The site on bacterial glutaredoxin 4 posed a problem of mixed chemistry. Small alanines and larger greasy side chains from its helices and strands formed a largely nonpolar surface, bordered by glutamines and acidic residues. A binder had to cover that surface while giving the polar groups, including the backbone along a strand edge, either a partner or access to water.

Target sequence: MSTTIEKIQRQIAENPILLYMKGSPKLPSCGFSAQAVQALAACGERFAYVDILQNPDIRAELPKYANWPTFPQLWVDGELVGGL

Starting minibinder, 94 residues: MIEEELRARDGRRVRVRVDARVVRDARGRPVVVGAIERDDDESSPPAFFRFVADPRRGRRPRRALAYFFARLLGGVDAEELLRLLDRIAREELR

The starting binder laid its first helix across the site and paired its fourth strand with the target backbone at Val81 and Gly83. All structures and binding effects described here were computed from models of the interface, and none was measured. Each design was made from the reference, the best design up to that point, and compared with it. Mutations always refer to the binder.

## Design 1: positions 64 and 71

Ala64Leu and Arg71Tyr together gave a predicted gain. On the binder's first helix, Ala64 had only grazed the target's nonpolar surface, whereas leucine reached target Ile17, Cys43 and Val76. Tyr71 gave up arginine's hydrogen bond to target Gln38 but rested against both Gln38 and Ala39. Fuller nonpolar coverage was a plausible cause, though neither mutation could be credited alone. Both entered the reference.

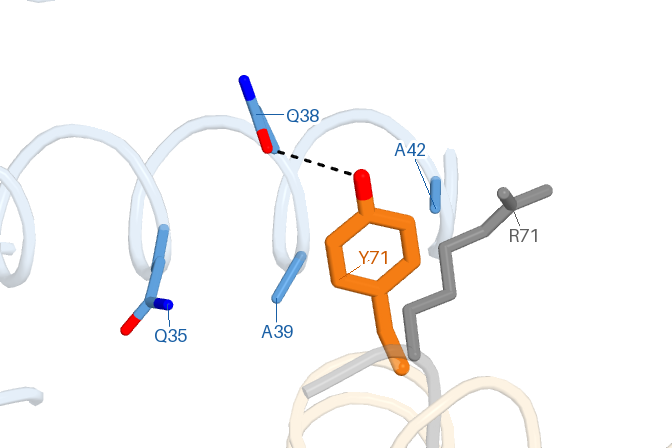
Arg71Tyr near target Gln35, Gln38, Ala39 and Ala42, with the old binder laid onto the new pose, the old side chain gray, the new one orange and target residues blue. Throughout, dashed lines are the polar contacts of just the one model drawn; the text goes by what most predictions agree on, which may be fewer bonds.

## Design 2: positions 48 and 50

With Phe48Tyr and Arg50Glu, the design was expected to be a weaker binder. Both lay on the pairing strand. Tyr48 kept phenylalanine's contact with target Trp68 but lost those with Leu80, Gly82 and Gly83, including the backbone hydrogen bond. Glu50 lost arginine's salt bridge to target Glu79 and its backbone bond to Val81. Placing an acid near Glu79 may have helped unseat the strand. The reference stood.

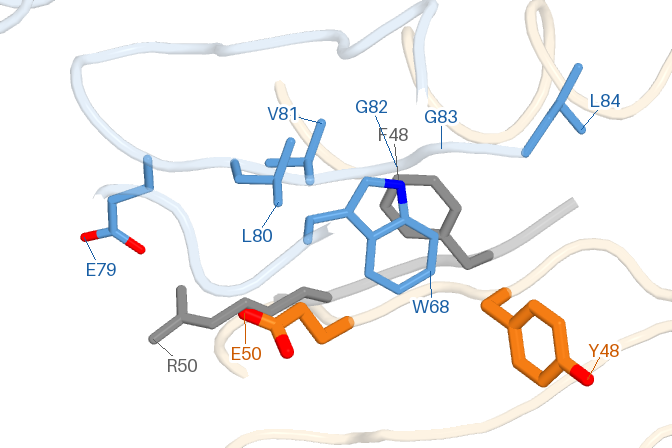
Phe48Tyr and Arg50Glu beside target Trp68 and the stretch from Glu79 to Leu84.

## Design 3: positions 65 and 68

A predicted loss followed Leu65Ser and Phe68Met, both in the first helix. Leu65 had leaned on target Val81, which the small, polar serine scarcely reached. Met68 retained target Leu74 and added Gly82, but left Ala36, Ala39 and Leu40, which phenylalanine had covered. Thinner nonpolar packing probably contributed, and neither mutation was kept.

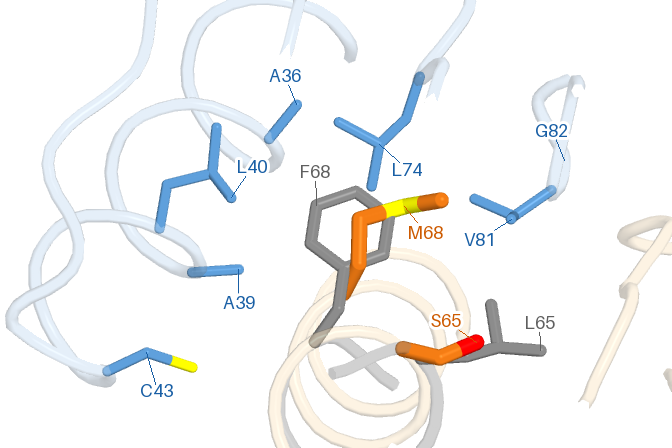
Leu65Ser and Phe68Met with target Ala36, Ala39, Leu40, Leu74, Val81 and Gly82.

## Design 4: positions 45, 68 and 71

The combination of Pro45Arg, Phe68Tyr and Tyr71Ala was predicted to be harmful. In a binder loop, Arg45 met target Phe32 as proline had. Tyr68 brought a hydroxyl into nonpolar surroundings and exchanged target Ala39 and Leu40 for Gly82, while Ala71 no longer reached target Gln38. Either the hydroxyl or the missing ring could have been costly. The reference was retained.

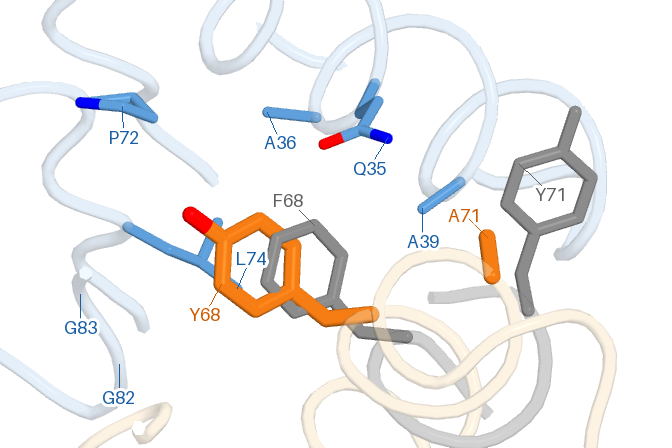
Phe68Tyr and Tyr71Ala near target Gln35, Ala36, Ala39, Leu74 and Gly82.

## Design 5: positions 48 and 68

Phe48Ile with Phe68Ser produced a predicted loss. The variant could not be placed reliably on the target, so its contacts were unknown. The mutations removed one ring from target Trp68 and the neighboring strand, and another from the patch around target Ala36 and Leu74. Serine seemed a poor replacement on that greasy patch. Both were discarded.

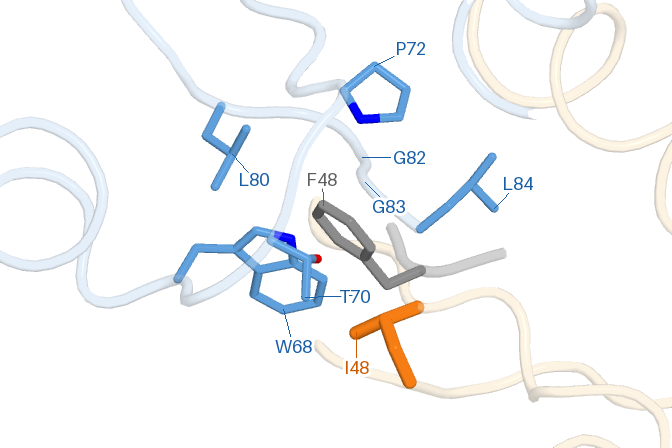
Phe48Ile with target Trp68, Leu80, Gly82, Gly83 and Leu84.

## Design 6: positions 48 and 61

Phe48Arg and Pro61Tyr were predicted to be harmless as a pair, with no clear gain. Arg48 covered less of the target than phenylalanine but preserved the Trp68 contact and the backbone bond to Gly83. In the first helix, Tyr61 added target Val81 to proline's contact with Val76. Either a ring was dispensable at 48 while the strand stayed paired, or the mutations offset each other. The reference did not change.

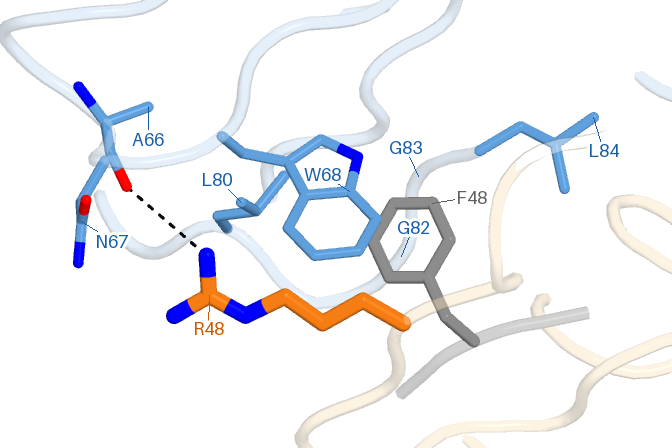
Phe48Arg near target Asn67, Trp68, Leu80, Gly83 and Leu84.

## Design 7: positions 47 and 68

Ala47Leu and Phe68Leu brought a large predicted gain. On the pairing strand, Leu47 made firm contact with target Leu84, which alanine had only brushed. Leu68 kept target Ala36 and Leu74 while releasing Ala39 and Leu40. Elsewhere, binder Tyr71 gained a backbone hydrogen bond to target Gln35, and binder Leu72 left target Leu84. The smaller residue at 68 may have let the helix settle better, but its effect was not separable from that of Leu47. This became the reference.

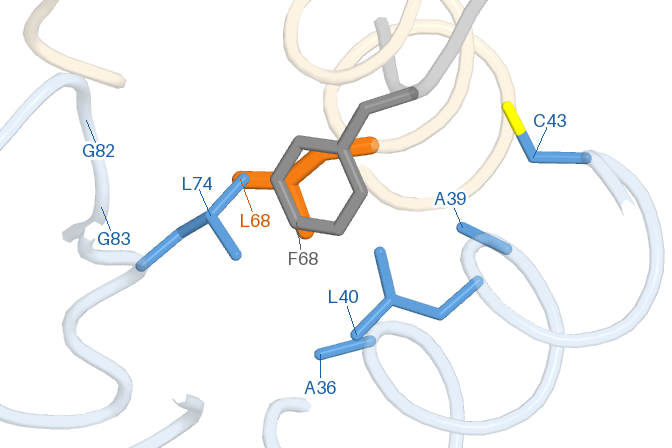
Phe68Leu among target Ala36, Ala39, Leu40, Cys43 and Leu74.

## Design 8: positions 50 and 61

The design carrying Arg50Leu and Pro61Tyr was expected to be a much weaker binder. No dependable binding geometry emerged. In the reference, Arg50 had made a backbone hydrogen bond to target Val81, and Pro61 had only skimmed target Val76 and Val81. Because Tyr61 had been tolerated in design 6, suspicion fell on Leu50, although the surrounding sequence had since changed. Neither was adopted.

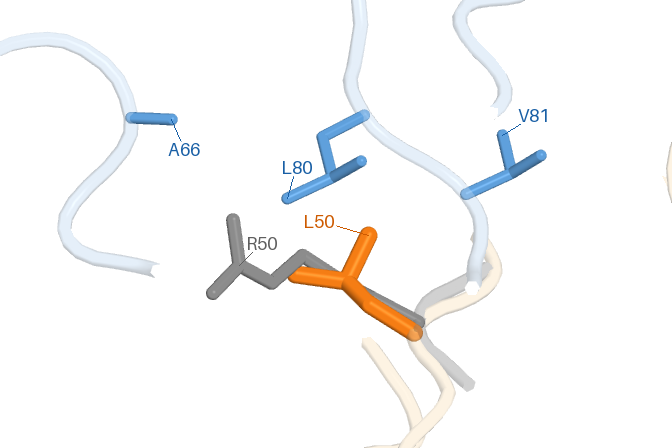
Arg50Leu near target Ala66, Leu80 and Val81, with the variant laid onto the earlier design's pose.

## Design 9: positions 57 and 72

Arg57Asn and Leu72Ile led to a large predicted loss. Loop position 57 made no lasting target contact in either form. In the first helix, Ile72 kept target Gln35 but traded Phe32 for Leu84. Binder Pro45 and Phe48 both lost target Leu84, and binder Arg63 lost its hydrogen bond to the target Cys43 backbone. Isoleucine branches close to the backbone and may have shifted the helix, though an indirect effect of Asn57 remained possible. The reference stayed.

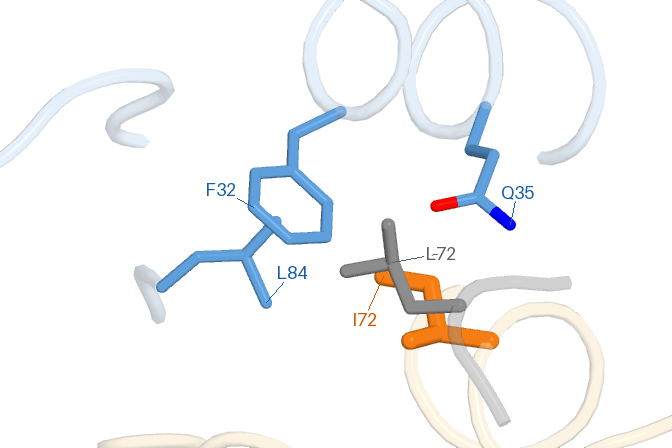
Leu72Ile with target Phe32, Gln35 and Leu84.

## Design 10: positions 65 and 71

Leu65Ala combined with Tyr71Ala was predicted to be very harmful. Ala65 still touched target Val81, as leucine had. Tyr71 had spanned target Gln35, Gln38, Ala39 and Ala42, but alanine made only a faint contact with Ala39, and the hydrogen bond to Gln35 disappeared. Binder Arg63 also left target Cys43. Losing the broad ring looked like the main cause, consistent with design 4. Neither mutation was carried forward.

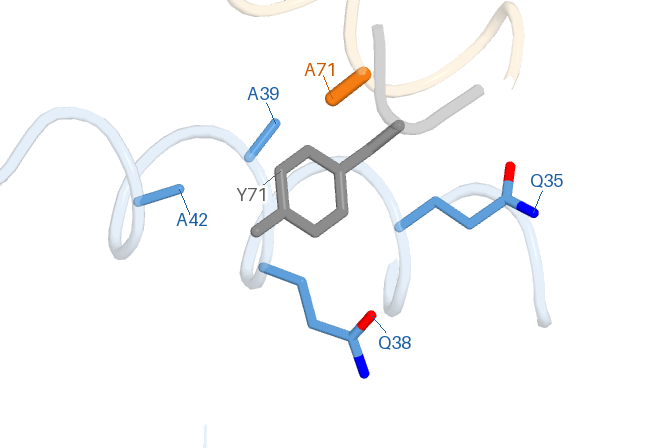
Tyr71Ala opposite target Gln35, Gln38, Ala39 and Ala42.

## Design 11: positions 46 and 57

Predicted binding was essentially unchanged by Pro46Gly and Arg57Lys. Both lay in binder loops. Glycine, like proline, was only marginally in contact with target Leu84, and lysine preserved the charge at 57 without engaging the target. With little altered at the interface, the reference was kept.

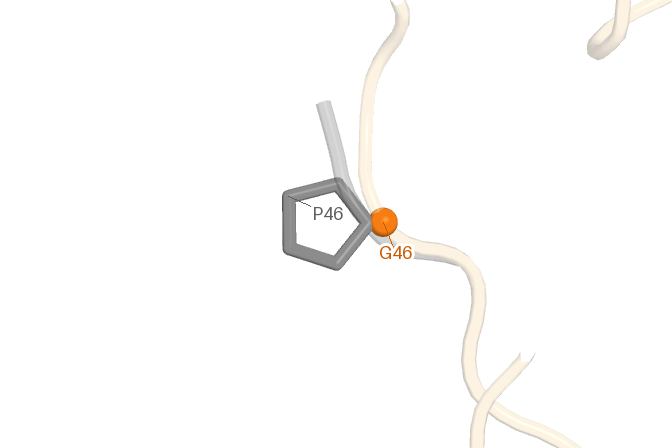
Pro46Gly, with no target residue close enough to be drawn.

## Design 12: positions 46, 60 and 64

A large predicted loss came with Pro46Gln, Arg60Lys and Leu64Arg. The modelled placement was too uncertain to assign contacts. Previously, Pro46 had been peripheral, Arg60 had lain against target Ile17, and Leu64 had contacted target Ile17, Cys43, Glu45 and Val76. Forcing a charge into that mostly nonpolar spot at 64 was the likeliest problem, despite the nearby acid. All three were dropped.

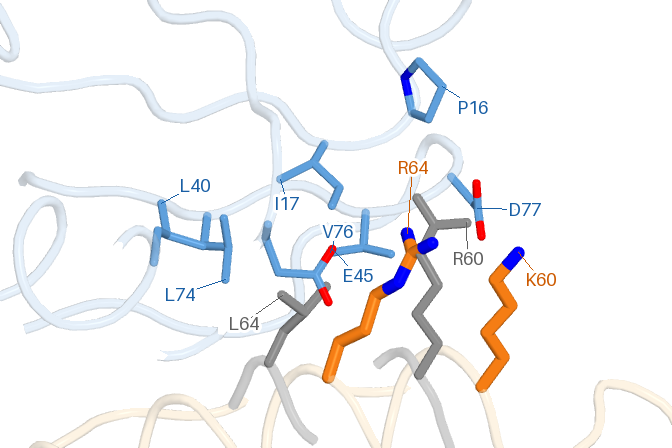
Arg60Lys and Leu64Arg near target Ile17, Leu40, Glu45, Val76 and Asp77.

## Design 13: positions 48 and 65

Phe48Leu and Leu65Gln were expected to make a far weaker binder. Gln65 stayed against target Val81 and formed a hydrogen bond to its backbone, but binder Arg50 lost its own bond to that residue. Leu48 kept target Trp68 while losing Leu84 and the backbone bond to Gly83. Binder Pro45 and Leu47 also left target Leu84. The new hydrogen bond apparently could not compensate for the lost strand pairing, and the reference stood.

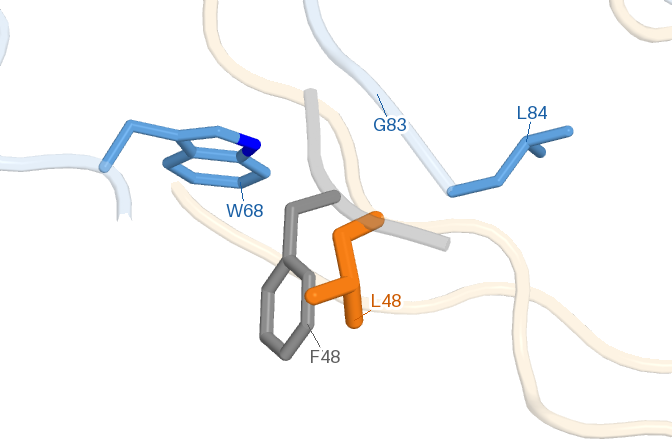
Phe48Leu beside target Trp68, Gly83 and Leu84.

## Design 14: positions 63 and 71

Arg63Trp and Tyr71Phe resulted in a large predicted loss. The complex had no trustworthy pose to inspect. Tryptophan replaced a flexible helix residue that had hydrogen-bonded to the backbone of target Cys43, and phenylalanine removed the hydroxyl from the ring lying over target Gln35 to Ala42. Excess bulk at 63 or lost polarity at 71 could have been responsible. Neither mutation was retained.

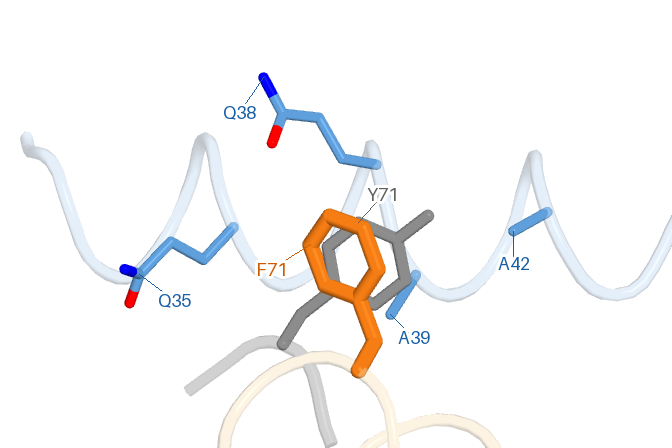
Tyr71Phe with target Gln35, Gln38, Ala39 and Ala42.

## Design 15: positions 45 and 57

The loop mutations Pro45Arg and Arg57Asp were predicted to be harmful. Arg45 kept target Phe32 but lost proline's contact with Leu84, while position 57 remained away from the target. Binder Phe48 also lost target Leu84, and binder Arg63 lost target Cys43. Proline's rigidity may have helped organize this edge, although the charge reversal at 57 could also have mattered. The reference was unchanged.

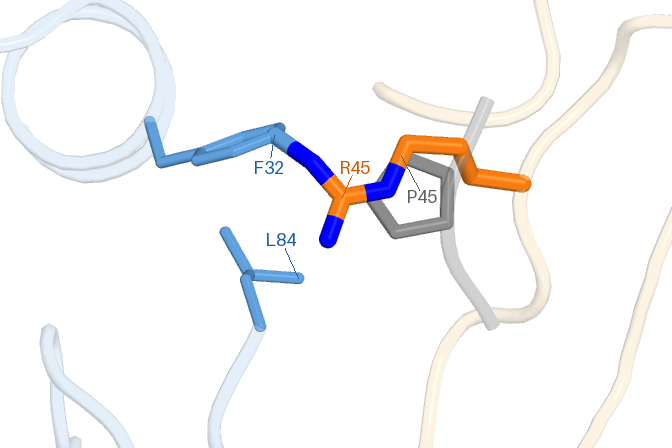
Pro45Arg beside target Phe32 and Leu84.

## Design 16: positions 52, 61 and 63

Val52Leu, Pro61Gln and Arg63Tyr yielded a predicted gain. Strand position 52 went from a glancing contact with target Glu79 to no persistent contact. Gln61 rested on target Val81, which proline had hardly reached. Tyr63 stayed against target Cys43 without arginine's hydrogen bond, so that bond was evidently dispensable here. Better packing along the first helix may have explained the gain, though no mutation was isolated. All three joined the reference.

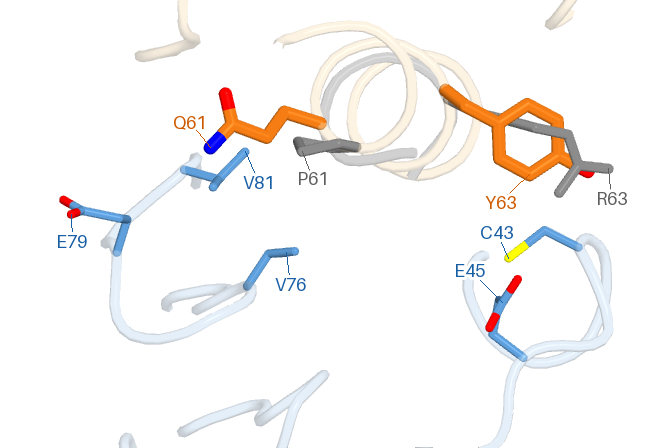
Pro61Gln and Arg63Tyr near target Cys43, Glu45, Val76, Glu79 and Val81.

## Design 17: positions 72 and 80

Leu72Met with Glu80Leu made no clear difference to predicted binding. Methionine preserved leucine's contacts with target Phe32 and Gln35 and also reached target Pro72. Binder position 80, in the second helix, stayed clear of the interface. A flexible nonpolar chain seemed an adequate substitute at 72, but the reference was not replaced.

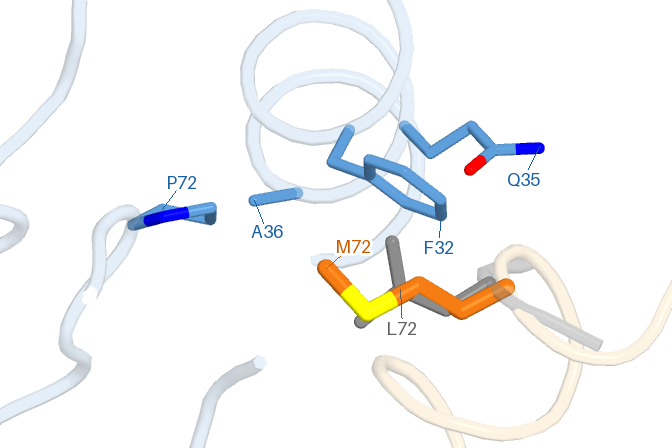
Leu72Met with target Phe32, Gln35, Ala36 and Pro72.

## Design 18: positions 22, 56 and 72

Together, Val22Leu, Arg56Glu and Leu72Met were predicted to be neutral. Binder positions 22, in a strand, and 56, in a loop, did not engage the target before or after. Met72 again held target Phe32 and Gln35, and binder Gln61 picked up target Val76 without an evident benefit. None of the mutations was kept.

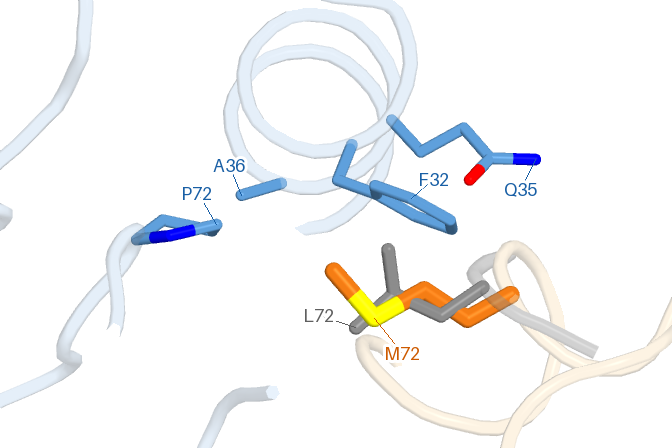
Leu72Met near target Phe32, Gln35, Ala36 and Pro72.

## Design 19: positions 72 and 82

Pairing Leu72Met with Leu82Ala gave a predicted loss. The contacts did not explain it, since Met72 kept target Phe32 and Gln35 and added Ala36, while binder position 82 had no stable target contact. As methionine had been tolerated twice, shortening Leu82 in the second helix was the likelier cause, perhaps through poorer packing within the binder. The reference remained in place.

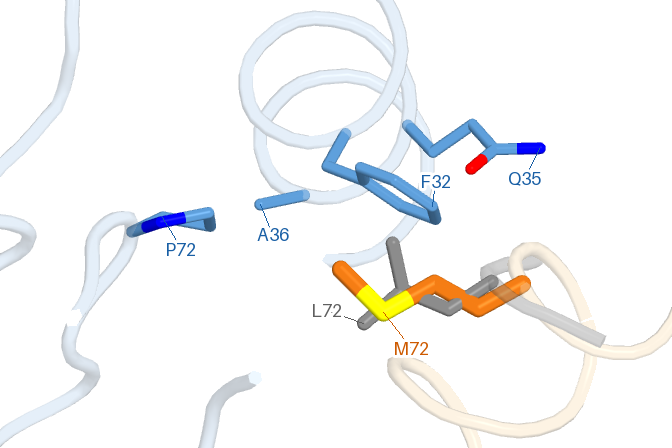
Leu72Met alongside target Phe32, Gln35, Ala36 and Pro72.

## The best design and what the predictions favored

Design 16 was the best overall. It had a confidently modelled interface and a large predicted gain over the start, and it carried Ala47Leu, Val52Leu, Pro61Gln, Arg63Tyr, Ala64Leu, Phe68Leu and Arg71Tyr.

Final sequence: MIEEELRARDGRRVRVRVDARVVRDARGRPVVVGAIERDDDESSPPLFFRFLADPRRGRRQRYLLAYLFAYLLGGVDAEELLRLLDRIAREELR

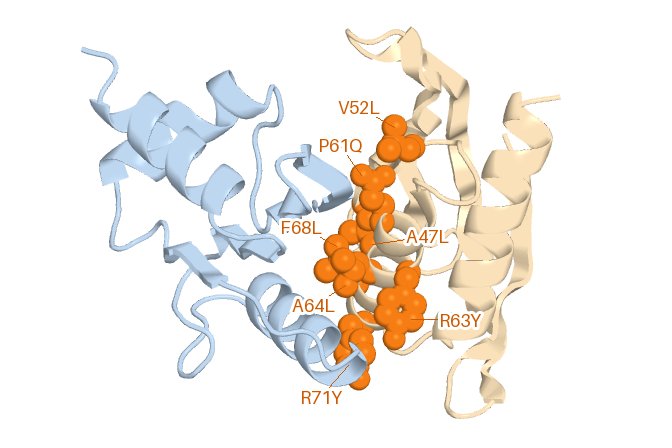
The whole final complex, with the target pale blue, the binder pale orange and the side chains that differ from the start as orange spheres.

Because mutations always came in groups, individual preferences were inferences. On the binder's first helix, the predictions favored leucines over the nonpolar surface: Leu64 at target Ile17 and Val76, Leu65 at Val81, and Leu68 at Ala36 and Leu74. They favored the broad, polar-tipped Tyr71 across the target helix, and leucine or methionine at 72 against target Phe32. Binder Gln61 met target Val81, Tyr63 and Tyr67 covered the area around target Cys43, and Arg60 formed a salt bridge with target Asp77.

Along the binder's fourth strand, the predictions favored intact backbone pairing with target Val81 and Gly83. This went with Phe48 against target Trp68, where arginine was also tolerated in one combination, and with Arg50 facing target Glu79. Binder Pro45 and Leu47 supplied nonpolar cover for target Leu84.

The changes to avoid, judging by the predicted losses, were those that unpaired the strand, replaced Arg50, Pro45 or Tyr71, put a charge at 64, shrank Leu65 or made it polar, or introduced a hydroxyl at 68. Tryptophan at 63, isoleucine at 72 and trimming the binder's Leu82 also warranted caution.